Biochemist: Our target is lysozyme from Sulfurimonas sp. UBA12504, possibly one domain of it: MNENTKKIAIGFIQRHEGLELKPYLCSAGKTTIGFGRNLEDIGISKDEAKCLLENDLNRTVKELEDSVTNFMMLNDVRQAVLIDMCYNLGISRFKGFKKMIDSVEAENYKEAAKHMLGSRWATQVGERATELSEAMNNGFVVE
The starting binder is a minibinder of 64 residues: MDREELKEIAREELARLDEEYGFDGEPYNMRKYLDPLVKAFYAKFGDVLTDEELEDIFFEYFFN

Predicted complex (target, then binder):
């Protein structure tokens, strides 16, 4: 397909389908989004899912930069721990880990891990909390 | 009833709601579990405790 055919087709599709950034029901009663994408029949591709994940991670990182004063100075593993927790809970609930966050900001990673494990959240998520707290304490992942 | 007694009643009720709603152990369901629990908790005490007081109790219970 040459670039001119692509440009013309995109123009037709965008004008005829419109753009919706939230799910809606099309005239056939199918959940639809974007430029007329039928989510029920088509869904999303693996490449599209990776793009969504990257966008969601970038948003999460920005939220953490605004909420944990030394976030960008943490090593890769400790950044990943906070990202996973925040992605799981959302930023508003993640900020409820006040003692853990204070400990991270004081570079006391043993104490941060202790507060993670002492939480009700840790009881509920089980092995996830154990894995993340060990990584927070160690600053590396054990295989 | 003083304010600290009311807060203690709210803490006890939050623990009871936690038991009632019961987390299914699937980490990806964490938000689906917490959202209705928080709504129920705020519905019971939203007229008598401030949003900040309720948030502090909720965070103390789950994350501290």
């Amino acid at each position: 397909m040459n670039e001119n055919t692509k440009k013309i087709a995109i123009g037709f599709i965008q004008r005829h389908e419109g753009l919706e950034l939230k799910p809606y029901l099309c005239s056939a009663g199918k959940t639809t989004i974007g430029f007329g994408r039928n989510l029920e029949d088509i869904g999303i591709s693996k490449d599209e899912a990776k793009c969504l994940l990257e966008n969601d991670l970038n948003r999460t990182v920005k939220e953490l930069e605004d909420s944990v004063t030394n976030f960008m100075m943490l090593n890769d593993v400790r950044q990943a721990v906070l990202i996973d927790m925040c992605y799981n809970l959302g930023i508003s609930r993640f900020k409820g880990f006040k003692k853990m966050i204070d400990s991270v900001e004081a570079e006391n990673y043993k104490e941060a891990a202790k507060h993670m494990l002492g939480s009700r959240w840790a009881t509920q998520v089980g092995e996830r909390a154990t894995e993340l707290s060990e990584a927070m304490n160690n600053g590396f992942v054990v295989e | 009833m003083d304010r600290e007694e009311l807060k203690e009643i709210a803490r006890e009720e939050l623990a009871r709601l936690d038991e009632e709603y019961g987390f299914d152990g699937e980490p990806y369901n964490m938000r689906k579990y917490l959202d209705p629990l928080v709504k129920a908790f705020y519905a019971k005490f939203g007229d008598v405790l401030t949003d900040e007081e309720l948030e502090d109790i909720f965070f103390e219970y789950f994350f501290n």
What does the site look like?

Structural biologist: It is mostly helical, with greasy spots around the target's L89, W121 and V125 and positive charge from its R93, R120, R128, K98 and K99. The binder's D18 and D35 form salt bridges with the target's R120 and R93. Its F59, F62 and F63 supply aromatic surface, and N64 caps the contact near K98 and K99. Bear in mind that the structures and the verdicts on binding are all computed; nothing here has been measured.

Biochemist: The first step makes two replacements on helix 2: M to Q at position 30 and R to W at position 31. Is that an upgrade or a downgrade?

Structural biologist: A downgrade, by prediction. In the starting design, M30 rests against the target's N88 and L89, while the R31 side chain hydrogen-bonds to the backbone of Y87 and N88. The variant has no trustworthy pose, so its new contacts can't be read. Q is more polar than M, and W lacks R's charge; either could hurt.

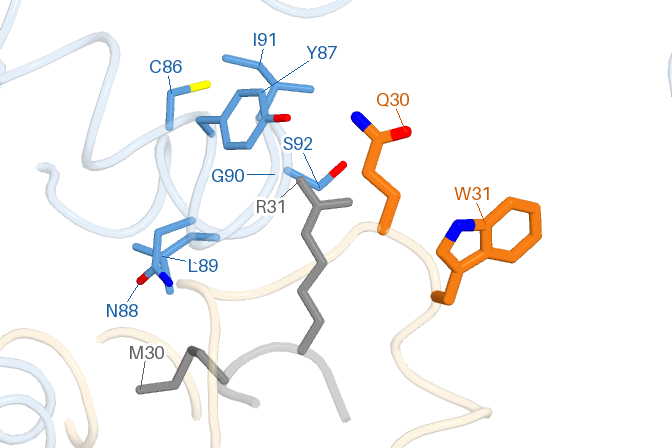
M30Q and R31W laid onto the earlier design's pose, near the target's Y87, N88 and L89, with the old side chains gray, the new ones orange and the target's residues blue. Only one of the repeated predictions is pictured each time, with dashes for its possible hydrogen bonds; only those that persist from model to model count as bonds in the text.

Biochemist: Next, L to E at position 34 on helix 2 and F to D at position 59 on helix 3. I'm worried that two acids might wreck binding. Should I be?

Structural biologist: Yes, binding is predicted to worsen. L34 lies against the target's R93 and F59 against its G96, and the model finds no dependable placement for the variant. An acid near R93 sounds appealing, but D35 already pairs with that residue, so the lost greasy surface probably costs more.

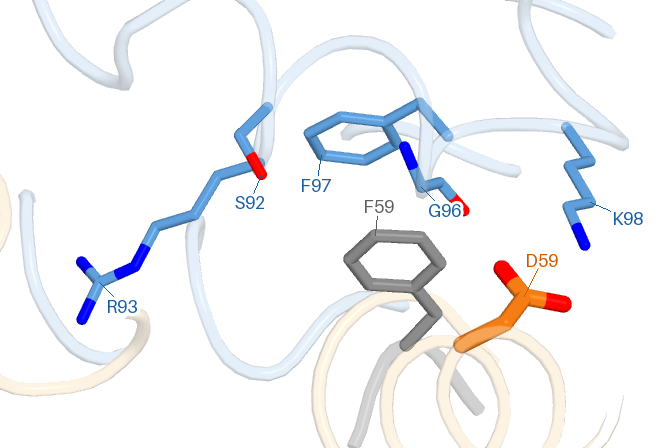
F59D beside the target's R93, G96 and F97.

Biochemist: The incumbent is still the starting design, then. Now M to R at position 30, with D to L at position 35, also on helix 2. Does this variant bind more tightly?

Structural biologist: No, less tightly, according to the model. The incumbent's M30 touches the target's N88 and L89, and its D35 holds R93 in a salt bridge. The variant's pose is too uncertain to show what replaces them. L has no charge to offer R93, which likely contributes.

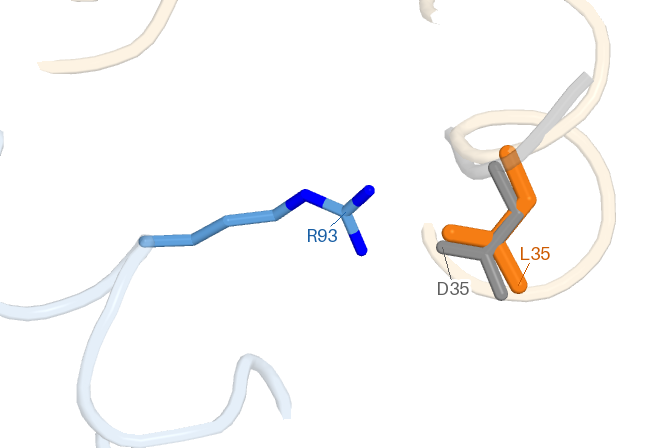
D35L laid onto the earlier design's pose, beside the target's R93.

Biochemist: Three replacements now: D to Q at position 18 on helix 1, R to M at position 31, and N to Y at position 64 in the tail. Do they make the binder less effective?

Structural biologist: Yes, less effective, as predicted. D18 has a salt bridge with the target's R120 and a hydrogen bond to Q124. The side chains of R31 and N64 hydrogen-bond to target backbone, N64 at G96, K98 and K99. No reliable pose emerges for the variant. Q and M both remove a charge, a plausible part of the loss.

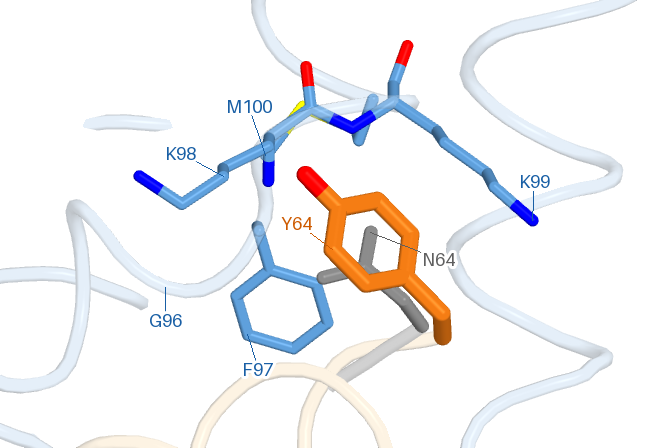
N64Y laid onto the earlier design's pose, near the target's G96, K98 and K99.

Biochemist: The incumbent hasn't changed. What about D to E at position 18 and F to W at position 62 on helix 3? Upgrade or downgrade?

Structural biologist: A predicted upgrade, and this variant becomes the incumbent. E18 keeps the salt bridge with the target's R120 but loses the hydrogen bond to Q124. W62 keeps its backbone pairing with R120 and W121 and its packing on R120 and Q124, and adds packing on W121. N64 also gains a backbone hydrogen bond to K99. W's larger aromatic surface may well help, though the two replacements aren't separated.

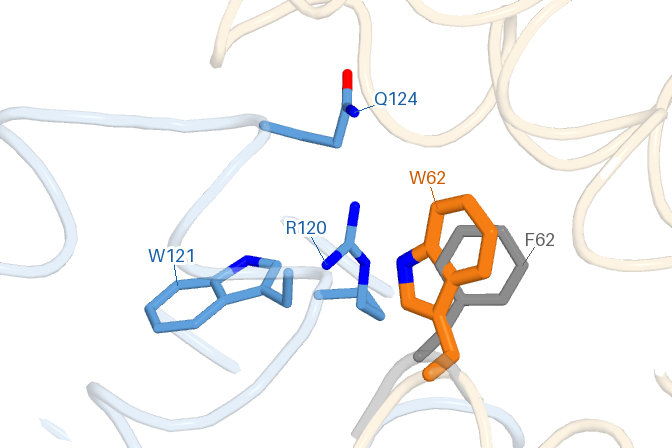
F62W against the target's R120, W121 and Q124.

Biochemist: On helix 2 of the new incumbent, P to V at position 27 and D to A at position 35. I'm worried about losing that acid. Should I be?

Structural biologist: Yes, binding is predicted to worsen. P27's backbone hydrogen bonds to the target's N88 and R128 give way to V27 pairing with, and packing on, Q124. A35 has no lasting contact, so the salt bridge with R93 is gone. E26 picks up contacts with V125, G126 and E127, but they don't appear to make up for the lost charge pairing.

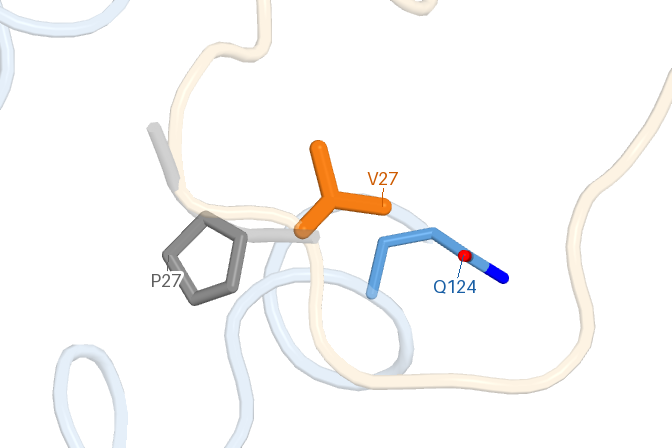
P27V beside the target's Q124, with the old binder laid onto the new pose.

Biochemist: The next step takes E to K at position 18, and F to M at 59 and E to M at 60 on helix 3. Does it bind more tightly than the incumbent?

Structural biologist: No, far less tightly, in the prediction. E18 pairs with the target's R120, F59 packs on G96, and E60 only grazes K99. The variant can't be placed with confidence. K18 would bring positive charge towards a positive R120, a likely source of trouble.

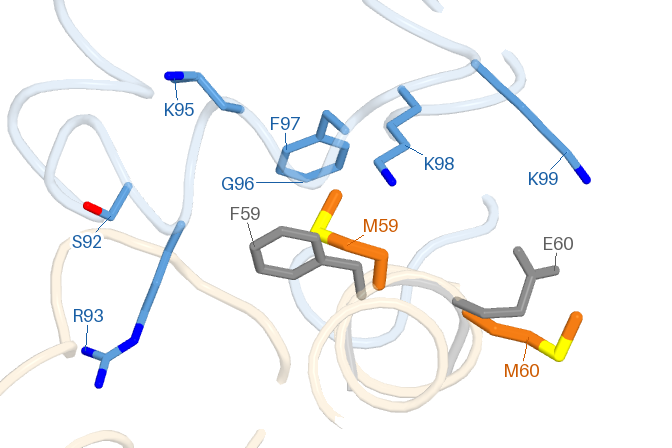
F59M and E60M laid onto the earlier design's pose, near the target's R93, G96 and K99.

Biochemist: Does going from W to M at position 62, together with N to Y at position 64, make the binder less effective?

Structural biologist: Yes, less effective by the model's estimate. The incumbent's W62 packs on the target's R120, W121 and Q124, while N64 hydrogen-bonds around G96, K98 and K99. With the variant's pose unresolved, neither new side chain can be assessed. M gives up W's aromatic ring, which may matter beside W121.

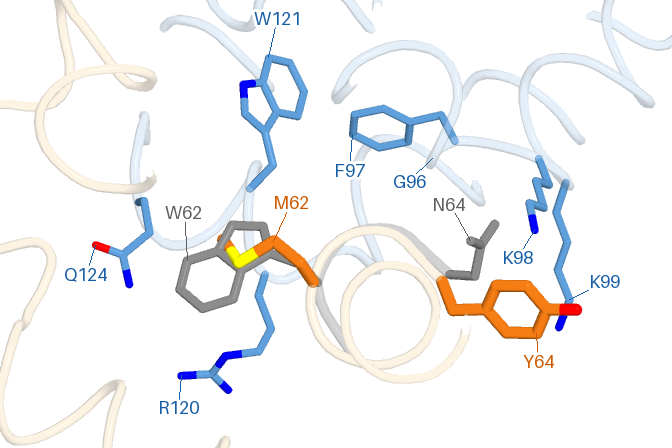
W62M and N64Y near the target's K98, K99, R120 and W121.

Biochemist: So E18 and W62 stay. Now E to D at position 18, with P to L at position 27. Upgrade or downgrade?

Structural biologist: A downgrade, the predictions say. E18 has its salt bridge with the target's R120, and P27's backbone bonds to N88 and R128. The variant yields no firm pose, so the contacts don't explain the loss. The starting design paired D18 with R120, so D isn't ruled out there.

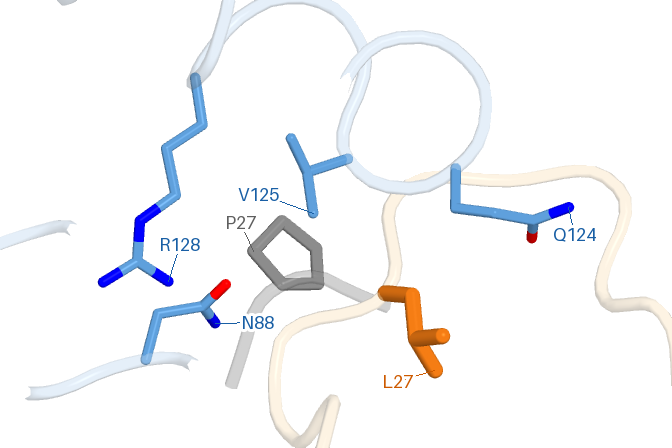
P27L near the target's N88, Q124, V125 and R128.

Biochemist: Next come I to A at position 9 on helix 1 and M to F at position 30 on helix 2. I'm worried that trimming I9 might wreck binding. Should I be?

Structural biologist: No, binding is predicted to be far stronger, and this is the new incumbent. Position 9 has no steady target contact before or after. F30 keeps M30's packing on the target's L89, W121 and Q124, trading N88 for V125. R31 gains a side-chain hydrogen bond to the backbone of L89 and a backbone one to R93, but loses packing on L89; W62 loses W121. An aromatic ring seems to suit this greasy patch, though I9A can't be excluded as a contributor.

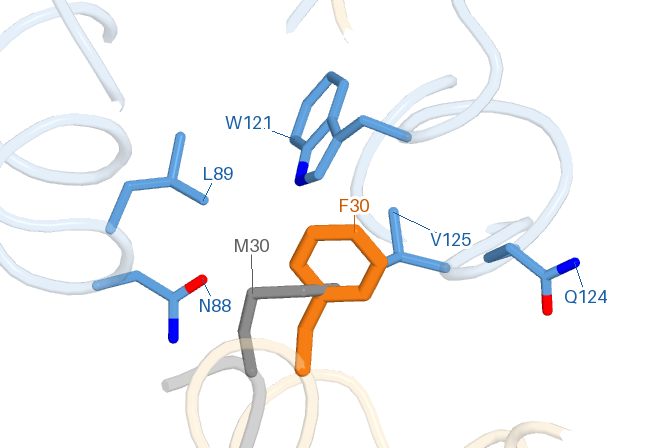
M30F among the target's L89, W121, Q124 and V125.

Biochemist: On that incumbent, F to Y at position 23 in a loop, D to E at position 56 on helix 3, and N to E at position 64. Does it bind more tightly?

Structural biologist: No, far less tightly, as modelled. Y23 keeps F23's packing on the target's Q124 and V125, and position 56 touches nothing steadily either way. E64 keeps its packing on K99 and a hydrogen bond to the backbone of K98, but loses those to G96 and K99. P27 also loses V125, and R31 its bond to L89. E's negative charge evidently doesn't replace N's amide, even near lysines.

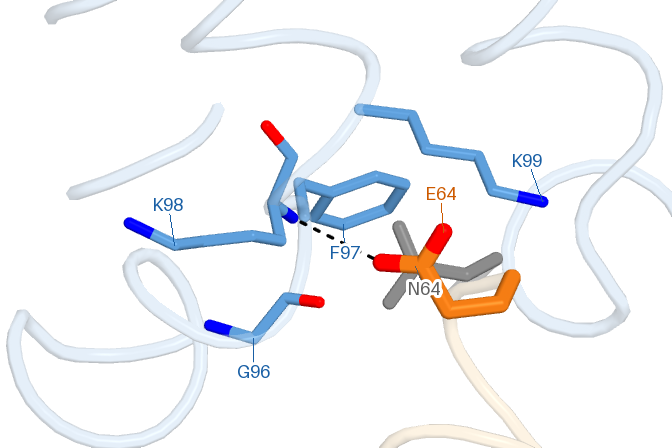
N64E near the target's G96, K98 and K99.

Biochemist: Then P to A at position 27 and Y to I at position 28 on helix 2, plus F to W at position 59. Is the binder less effective?

Structural biologist: Yes, far less effective in the prediction. P27 packs on the target's V125 and R128, Y28 just brushes N88 and R128, and F59 packs on R93 and G96. The variant's position is left in doubt. W is bulkier than F and may crowd the space by G96, but the loss can't be divided among the three.

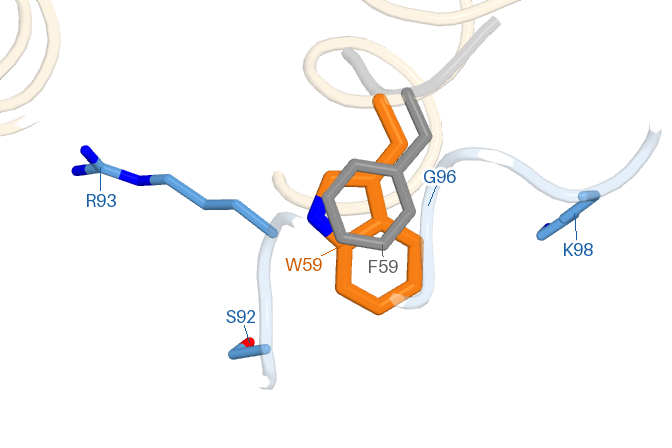
F59W beside the target's S92, R93 and G96.

Biochemist: Three more on helix 2: P to S at position 27, P to V at 36 and V to A at 38. Upgrade or downgrade?

Structural biologist: An upgrade, by prediction, so the incumbent changes again. S27 keeps the packing on the target's V125 and R128, and adds a side-chain hydrogen bond to R128 and a backbone one to N88. V36 makes no steady contact, as with P36, and position 38 only skims R93 before and after. F59 also gains S92. S is small and polar, which probably suits this spot, though the other two replacements may contribute.

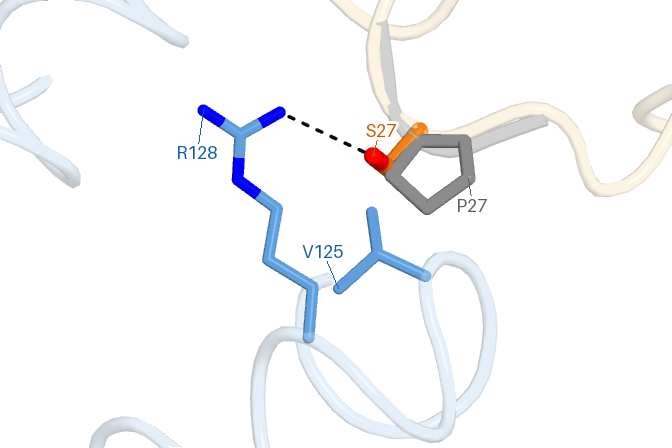
P27S beside the target's V125 and R128.

Biochemist: Now F to Y at position 30 and E to K at position 60. I'm worried that this might wreck binding. Should I be?

Structural biologist: Yes, binding is predicted to worsen greatly. Y30 keeps all of F30's packing and adds a hydrogen bond to the target's Q124, as does Y33. But S27 loses its packing on R128, and N64 swaps its bonds to the backbone of G96 and K98 for one to G118. K60 loses E60's faint touch on K99, and like charges there may repel.

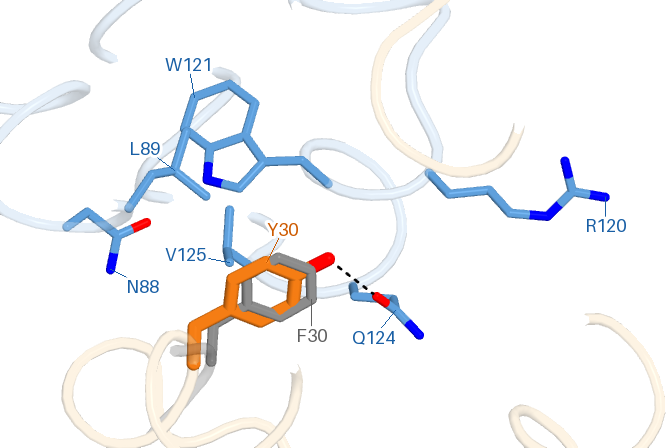
F30Y among the target's L89, W121, Q124 and V125.

Biochemist: With F30 and E60 retained, try D to Y at position 35 and N to Q at position 64. Does that bind more tightly?

Structural biologist: No, the model has it binding far less tightly. Y35 merely grazes the target's R93, where D35 had a salt bridge. Q64 hydrogen-bonds to the backbone of G118 but gives up N64's contacts with G96, K98 and K99. R31's backbone bond to R93 goes too. Losing the charge opposite R93 is probably costly.

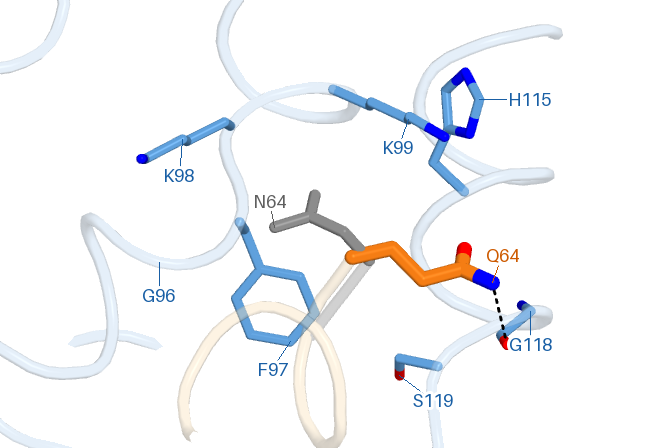
N64Q near the target's G96, K98, K99 and G118.

Biochemist: And F to H at position 23 with A to V at position 38: less effective?

Structural biologist: Yes, less effective, on the computed evidence. H23 hardly meets the target's Q124, where F23 packs well, and V38 skims R93 just as A38 does. S27 loses its hydrogen bonds to N88 and R128 and its packing on V125. H is more polar than F, which may weaken this contact.

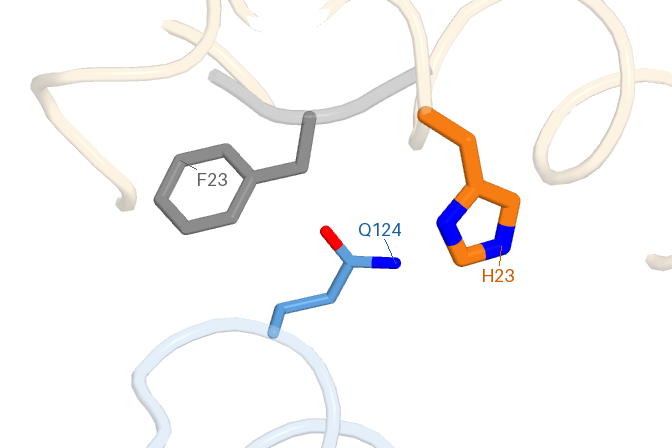
F23H beside the target's Q124, with the old binder laid onto the new pose.

Biochemist: Where does that leave us?

Structural biologist: The incumbent from the P27S, P36V and V38A step is the overall best, and it is predicted to bind far better than the starting design. It also carries I9A, D18E, M30F and F62W: MDREELKEAAREELARLEEEYGFDGESYNFRKYLDVLAKAFYAKFGDVLTDEELEDIFFEYWFN

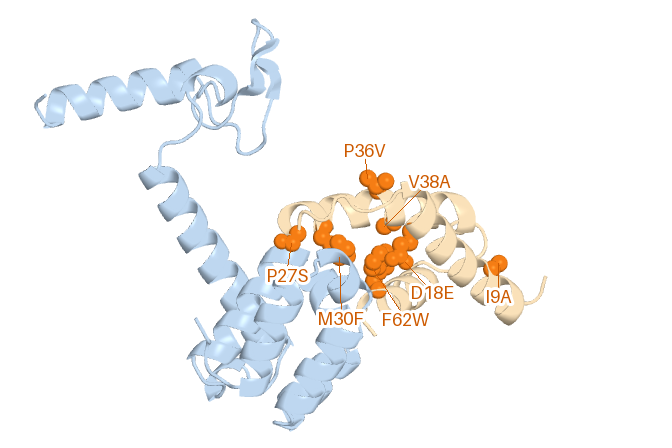
The whole final complex, with the target pale blue, the binder pale orange and the side chains that differ from the start shown as orange spheres.

Biochemist: So what does this target want from a binder?

Structural biologist: The predictions favor acids opposite its arginines: D or E at position 18 for R120, and D at 35 for R93. L, A and Y at 35 all sit in losing variants. They favor F at 30 against L89, W121, Q124 and V125; Q, R and Y there all came with losses, Y despite keeping the packing. W at 62 and F at 59 look like good aromatic choices, with D, M and W all losing at 59. F at 23 fares better than Y or H.

Biochemist: And the polar positions?

Structural biologist: Keep N at 64, whose hydrogen bonds reach G96, K98 and K99; Y, E and Q all appear in losing variants. Keep R at 31 for the target's backbone, since W and M fared badly. At 27, small, polar S looks best, while V, L and A lost. Avoid positive charge facing R120 or K99, and don't trade away the D35 salt bridge. Every step combined replacements, so these are leanings rather than proofs. F63 and Y61 also touch the target, but no step tests them.